# Binder design against the Streptococcus ThiS family protein

Target sequence: MKFKYLSKEVDYTTDNLESGINYLIEIDSEFKDTFLDKNGKLKWNCIIAKNGSILDFKRDNLAVVDIQPTDELFLMLQLSGG

Starting minibinder sequence: MRILRALDPEGRRVILIVDNKGRIRRTILEKDISKKEFIELVKENLKNVSPKIRRYYLSLAKKHPGPANLNIPPDGD

Structure prediction before any mutation:
């Protein structure tokens, strides 16, 4: 699958969102610093779009998200209104 | 329909127009949105709410236009 974030593209073959996120943490400290909170969880304002559709996921349980190896994931941050 | 402000994968400030199934139908650069376009987005966001809620939020949006006010509730169900 392909991860797009911070003007980067990272390819990693997995069918598990948690595995993909852990890979990004391992290889890219900028990803870790930008998308993870102090507890090592995805920030509450993290938005993931799979093939143009926003995923409904829980930060405490990423393993249950339906992901295919051919999917494209956009990793974004929601901005507050004020 | 939901309207979200976000940083896109290129780090640009965007407005995402998301349908009820979660599909991103449109992405607009925040710097490019006009006052007219902002009001149209608010109207679209309010089309499914009660007339009382619609009047209140539309009045608020006209008095305080700006992308920061796009968090107005989308659905009145």
């Amino acid at each position: 699958m392909k991860f797009k974030y911070l003007s980067k593209e990272v390819d990693y073959t997995t069918d598990n969102l948690e595995s993909g996120i852990n890979y990004l943490i391992e290889i890219d400290s900028e990803f870790k610093d930008t998308f993870l909170d102090k507890n090592g969880k995805l920030k509450w304002n993290c938005i993931i779009a799979k093939n143009g559709s926003i995923l409904d996921f829980k930060r405490d349980n990423l393993a249950v998200v339906d992901i295919q190896p051919t999917d494209e994931l956009f990793l974004m941050l929601q901005l507050s209104g004020g | 329909m939901r309207i979200l402000r976000a940083l896109d994968p290129e780090g640009r400030r965007v407005i995402l127009i998301v349908d009820n199934k979660g599909r991103i139908r449109r992405t607009i650069l925040e710097k490019d949105i006009s006052k007219k376009e902002f009001i149209e987005l608010v109207k679209e966001n309010l089309k499914n709410v009660s007339p009382k809620i619609r009047r209140y939020y539309l009045s608020l949006a006209k008095k305080h236009p700006g992308p920061a006010n796009l968090n107005i509730p989308p659905d009145g169900d």

All structures and binding outcomes here are computed predictions, and none comes from a measurement.

## The binder's first strand and the loop after it

Design 1. With the starting binder as the reference, does predicted binding go down after the D8Q and E10F changes?

Result: Yes, it goes down sharply. Q8 rests against target F74 and M76, and F10 against target S7, where the old residues made only faint contact. However, binder P9, though now against target L6, loses its packing with K4 and its backbone hydrogen bonds to L6 and S7. The added packing probably comes at the cost of the loop's alignment.

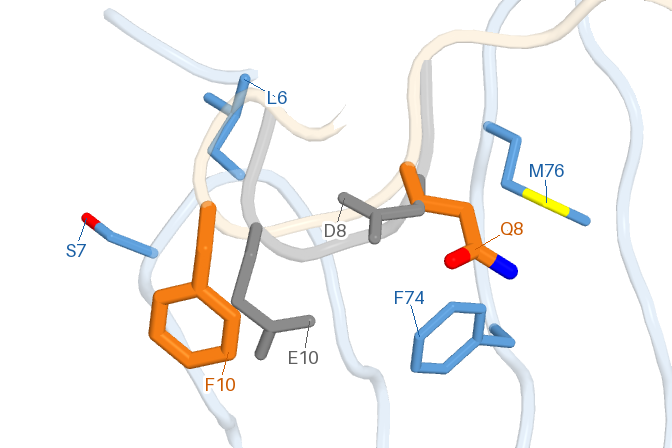
D8Q and E10F are shown with old side chains in gray, new ones in orange, and target L6, S7, F74 and M76 in blue. In every panel, a dashed line is a polar contact in that particular model; a bond that most other predictions lack is treated as absent in the text.

Design 2. Do R5M and P9G render the binder less effective at binding the target?

Result: Yes, far less effective in the prediction, which gives no reliable complex. In the reference, binder R5 engages target L79 and S80, while P9 sits against target K4, F74 and M76. Glycine may loosen the loop, but either change could be responsible.

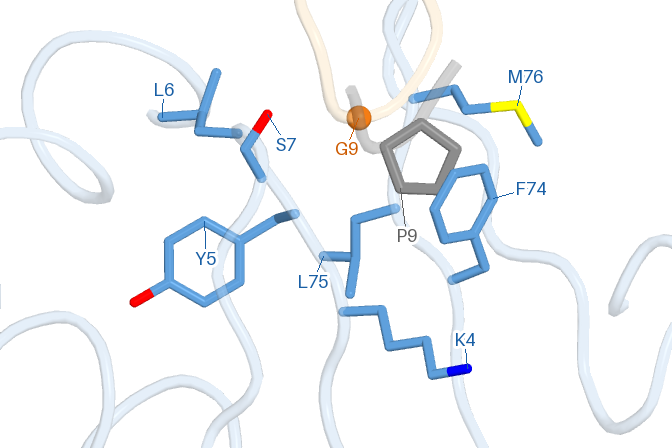
P9G is shown with target K4 to S7 and F74 to M76.

## Around the target's C-terminal tail

Design 3. Say we engineer N71Y into the binder. Gain, loss, or no real change in binding?

Result: A predicted gain. On the binder's fourth strand, N71 only grazes target S80 and G81, whereas Y71 hydrogen-bonds to target Q78. Binder N69 also gains hydrogen bonds to Q78 and the backbone of target L79. The longer side chain, with its polar tip, may help seat this whole segment. N71Y is carried forward in the new reference.

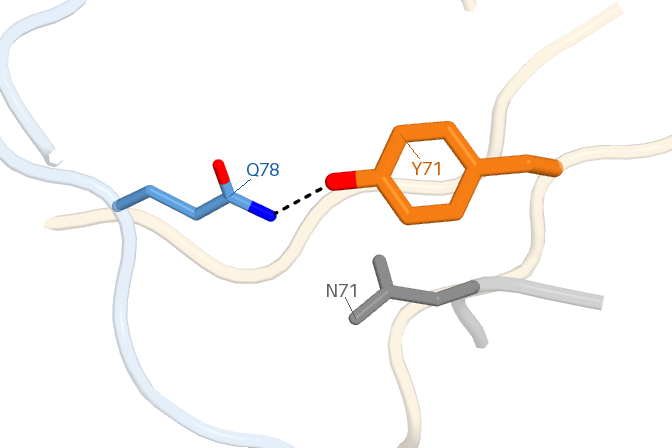
N71Y is shown beside target Q78, with the old binder overlaid on the new pose.

Design 4. Can you tell whether binding gets worse or better with P65A?

Result: Most likely neither, according to the prediction. Neither residue makes lasting contact with the target, and this binder loop appears not to need proline's rigidity. The reference keeps P65.

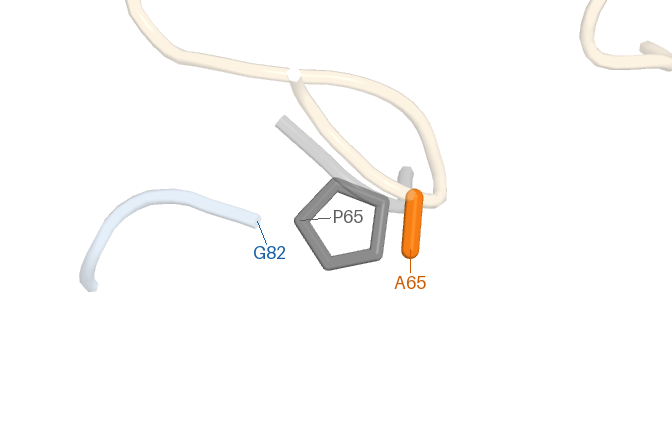
P65A is shown with target G82.

## The binder's contact loops and neighbouring strands

Design 5. After the P9M and N69F changes, does predicted binding go down?

Result: Yes, it goes down. M9 preserves proline's contacts, but F69 cannot form asparagine's side-chain hydrogen bonds and lets go of target Q78 and L79. Binder Y71 also loses its bond to Q78, and binder I24 its packing with target G52. This points toward N69F, although it is not tested alone.

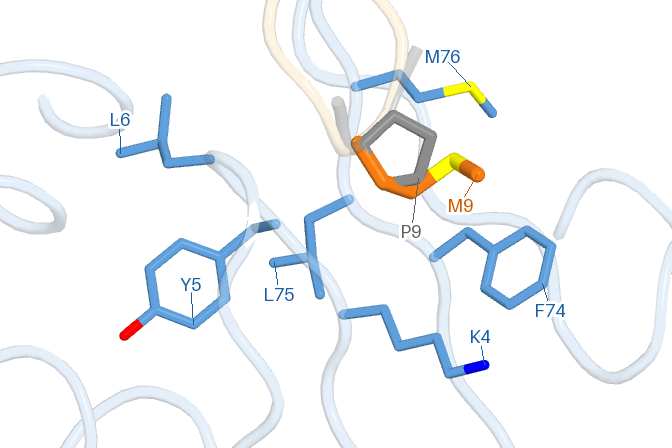
P9M is shown with target K4 to L6 and F74 to M76.

Design 6. Does I24G make the binder less effective?

Result: Yes, it is predicted to be less effective. This loop position keeps its backbone hydrogen bond to target G52, but without a side chain it no longer nestles against G52 and I54. The nonpolar contact seems to supply something that the hydrogen bond alone cannot.

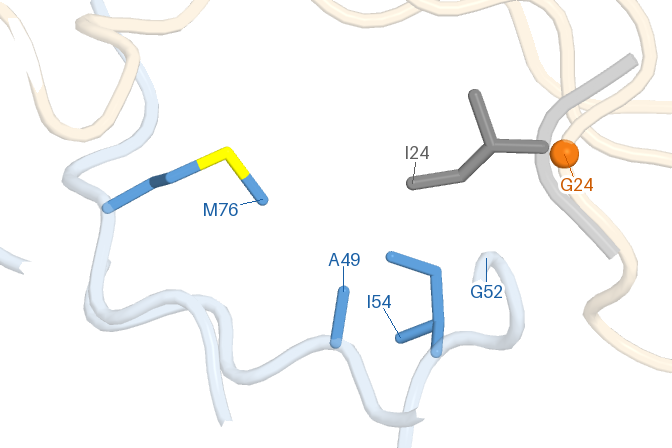
I24G is shown with target A49, G52, I54 and M76.

Design 7. Say we introduce R13L and I24T together. Gain, loss, or no real change?

Result: A large predicted loss, with no dependable placement of the binder. In the reference, R13 on the second strand lies against target L79, and I24 covers target G52 and I54. Smaller, more polar threonine may suit that patch poorly, but the effect of R13L cannot be separated out.

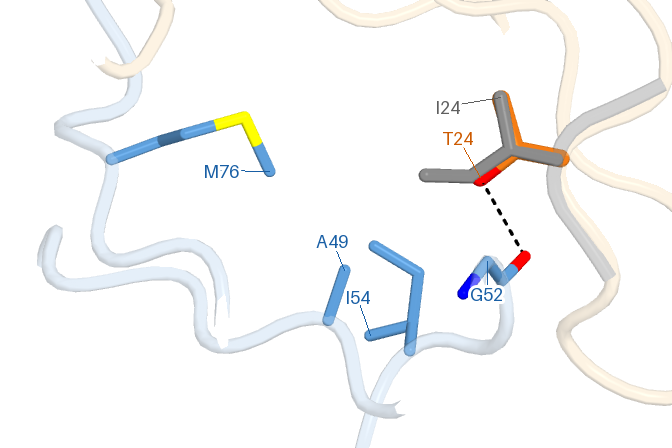
I24T is shown with target A49, G52, I54 and M76.

Design 8. Does binding get worse or better with L4K and A6Q?

Result: Much worse, by the prediction, and the bound arrangement becomes uncertain. In the reference, both first-strand residues brush target I47 and Q78, with L4 also near I54 and A6 near L77 and L79. A charge or a larger polar group plausibly fits badly in these mostly nonpolar surroundings.

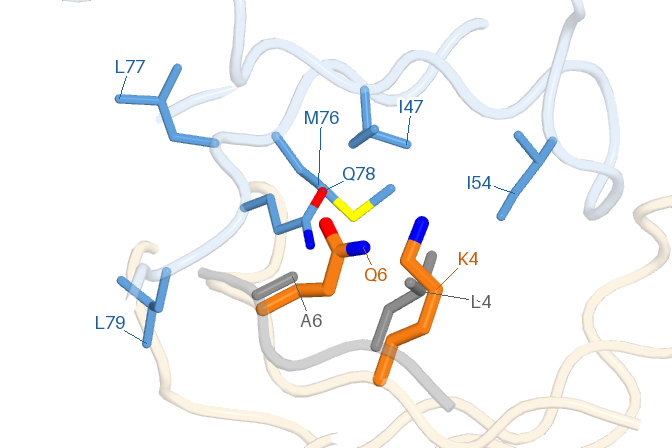
L4K and A6Q are shown with target I47, I54 and M76 to L79.

## The binder loop facing target Q78 to G82

Design 9. After the I53R and A68I changes, does predicted binding go down?

Result: No, it goes up instead. A68 only skims target G81 and G82, while the larger I68 packs against both. Glycines leave their backbone accessible, which may suit a branched nonpolar neighbour. Binder position 53, in the second helix, has no persistent target contact before or after. A68I is therefore the likelier contributor, though it is not isolated. Both changes join N71Y in the reference.

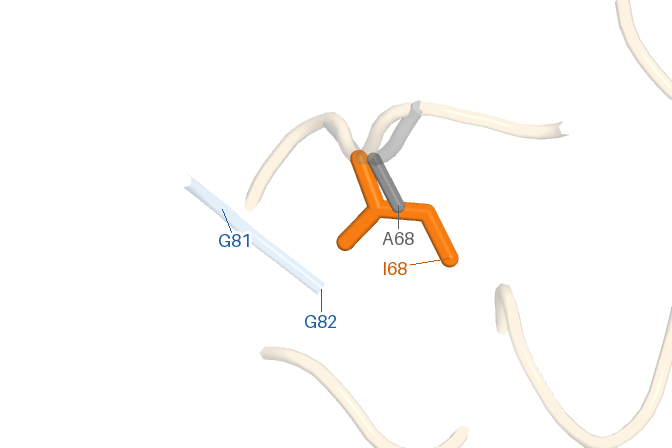
A68I is shown with target G81 and G82.

Design 10. Say we build in L4I and N69F. Gain, loss, or no real change?

Result: A large predicted loss. I4 sits more closely against target Q78 than L4 does. F69, however, only grazes Q78, giving up asparagine's hydrogen bonds to that residue and to the backbone of target L79 and G81. Binder Y71 loses its bond to Q78 too. As in design 5, the broken polar network is the probable cause.

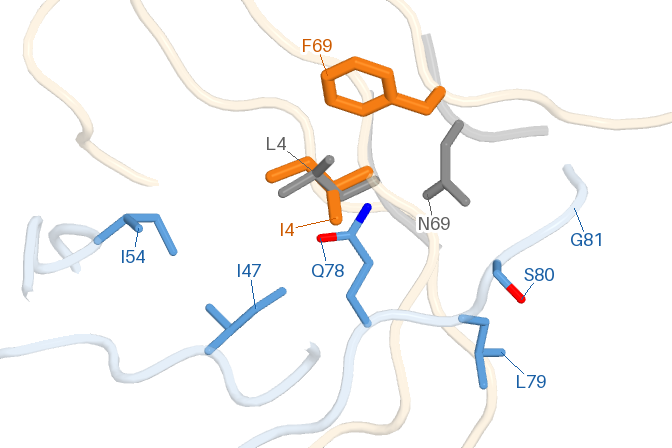
L4I and N69F are shown with target I47, I54 and Q78 to G81.

## The binder loop beside target L6 and S7

Design 11. Does E10S render the binder less effective?

Result: No, it is predicted to be about equally effective. Serine keeps the backbone hydrogen bond to target S7 and loses the one made by glutamate's side chain, which apparently adds little. The reference keeps E10.

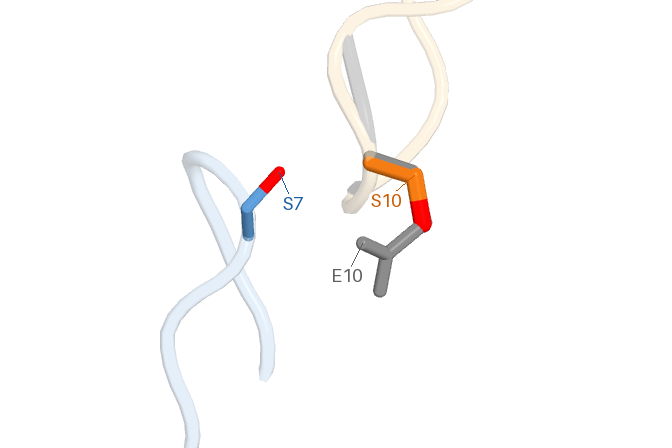
E10S is shown with target S7.

Design 12. Can you tell whether binding gets worse or better with P9S?

Result: Most likely neither, in the prediction. Serine retains the backbone bonds to target L6 and S7 and the packing with K4 and F74. It loses contact with target M76, which binder D8 picks up, while binder L7 stops packing against target L79. The loop's backbone pairing seems to matter more than the proline ring. The reference keeps P9.

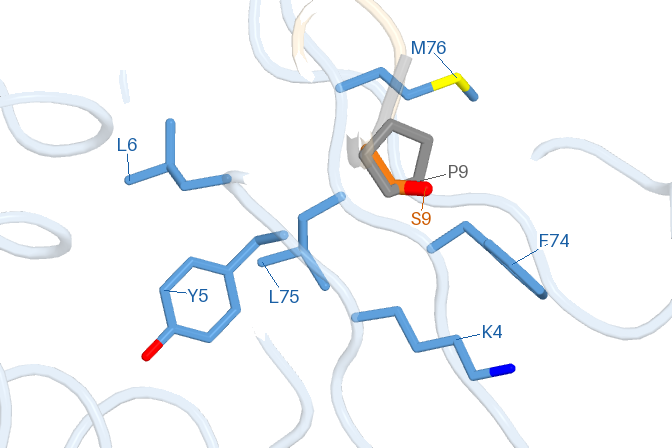
P9S is shown with target K4 to L6 and F74 to M76.

## The target's I47 and I54 face and the binder scaffold

Design 13. After the A6Q and I24F changes, does predicted binding go down?

Result: Yes, steeply, and no trustworthy complex emerges. In the reference, A6 lies near target I47 and L77 to L79, and I24 fits against target G52 and I54. Either larger replacement could crowd the interface. A6Q also features in design 8, but is never tested alone.

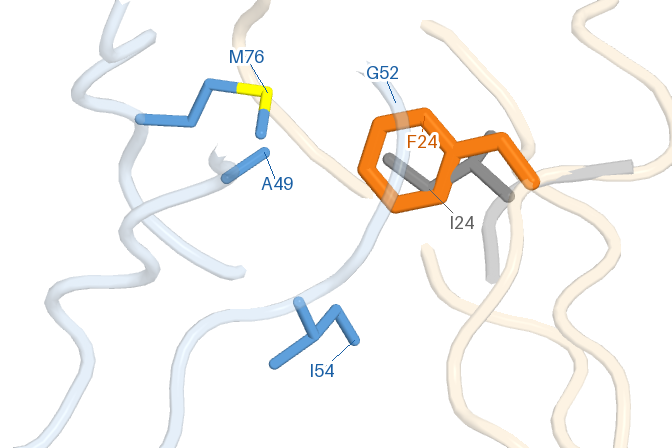
I24F is shown with target A49, G52, I54 and M76.

Design 14. Do K36E and L70I make the binder less effective?

Result: No, predicted binding stays about level. Neither position, in the first helix and fourth strand respectively, holds a stable target contact before or after. Binder Y71 loses its hydrogen bond to target Q78, suggesting that this bond alone does not explain the gain in design 3. Neither change is kept.

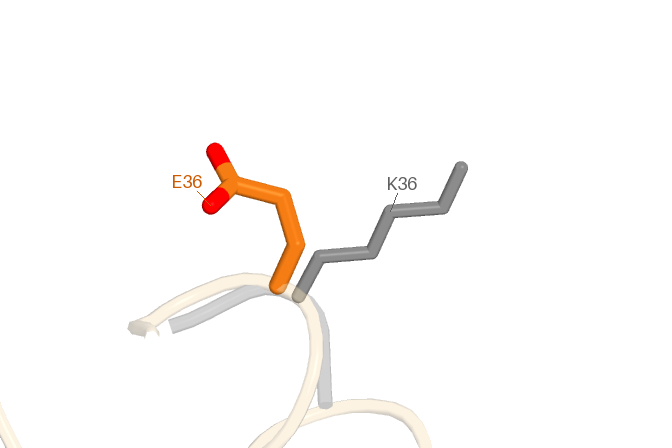
K36E is shown, with no target residue near enough to draw.

Design 15. Say we engineer L4V and R13V into the binder. Gain, loss, or no real change?

Result: No real change is predicted. V4 settles against target Q78, and V13 maintains arginine's contact with target L79. A positive charge thus seems unnecessary at position 13, at least in this pairing. The reference stays as it is.

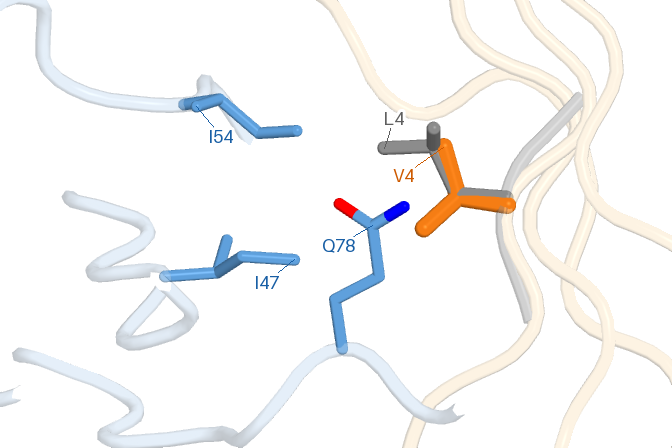
L4V is shown with target I47, I54 and Q78.

Design 16. Does binding get worse or better with G22E?

Result: Most likely neither, as modelled. This binder loop residue makes a backbone hydrogen bond to target I54, and glutamate preserves it, which probably explains the tolerance. The change is not kept.

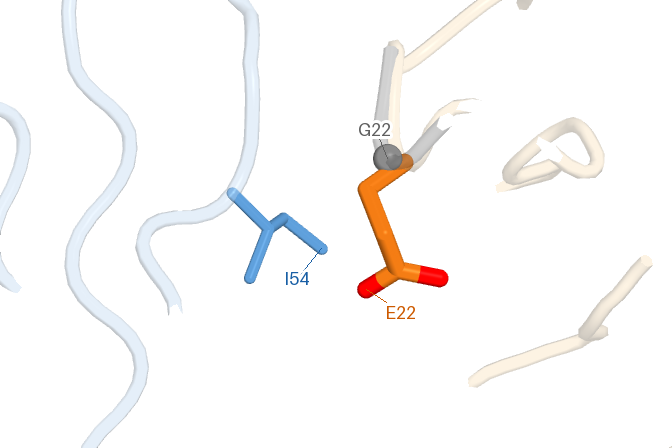
G22E is shown with target I54.

## The whole interface

The best design overall is design 9, carrying I53R, A68I and N71Y. It is predicted to bind far better than the start, with a confidently modelled interface.

Final sequence: MRILRALDPEGRRVILIVDNKGRIRRTILEKDISKKEFIELVKENLKNVSPKRRRYYLSLAKKHPGPINLYIPPDGD

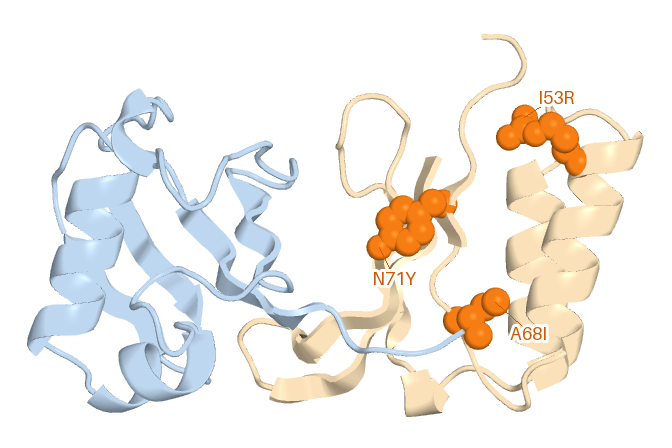
The whole final complex is shown with the target in pale blue, the binder in pale orange, and side chains that differ from the start as orange spheres.

The predictions favor a binder that pairs its backbone with the target's: binder R5 and L7 with target L79 and L77, P9 with target L6 and S7, and G22 and I24 with target I54 and G52. Nonpolar packing accompanies these bonds, with binder L16 on target M76 and binder V18 and I24 on target I54. Isoleucine fares best among the residues tried at position 24, whereas serine is tolerated at 9 or 10, glutamate at 22, and valine at 4 and 13 together.

Along the target's tail, the predictions favor a larger nonpolar side chain at binder position 68, hydrogen-bonding asparagine at 69 and tyrosine at 71. They argue against removing the side chain at 24. Less certainly, because the evidence comes from paired changes, they also discourage phenylalanine at 69, lysine at 4, glutamine at 6, and changes that pull the loop around position 9 from its backbone partners.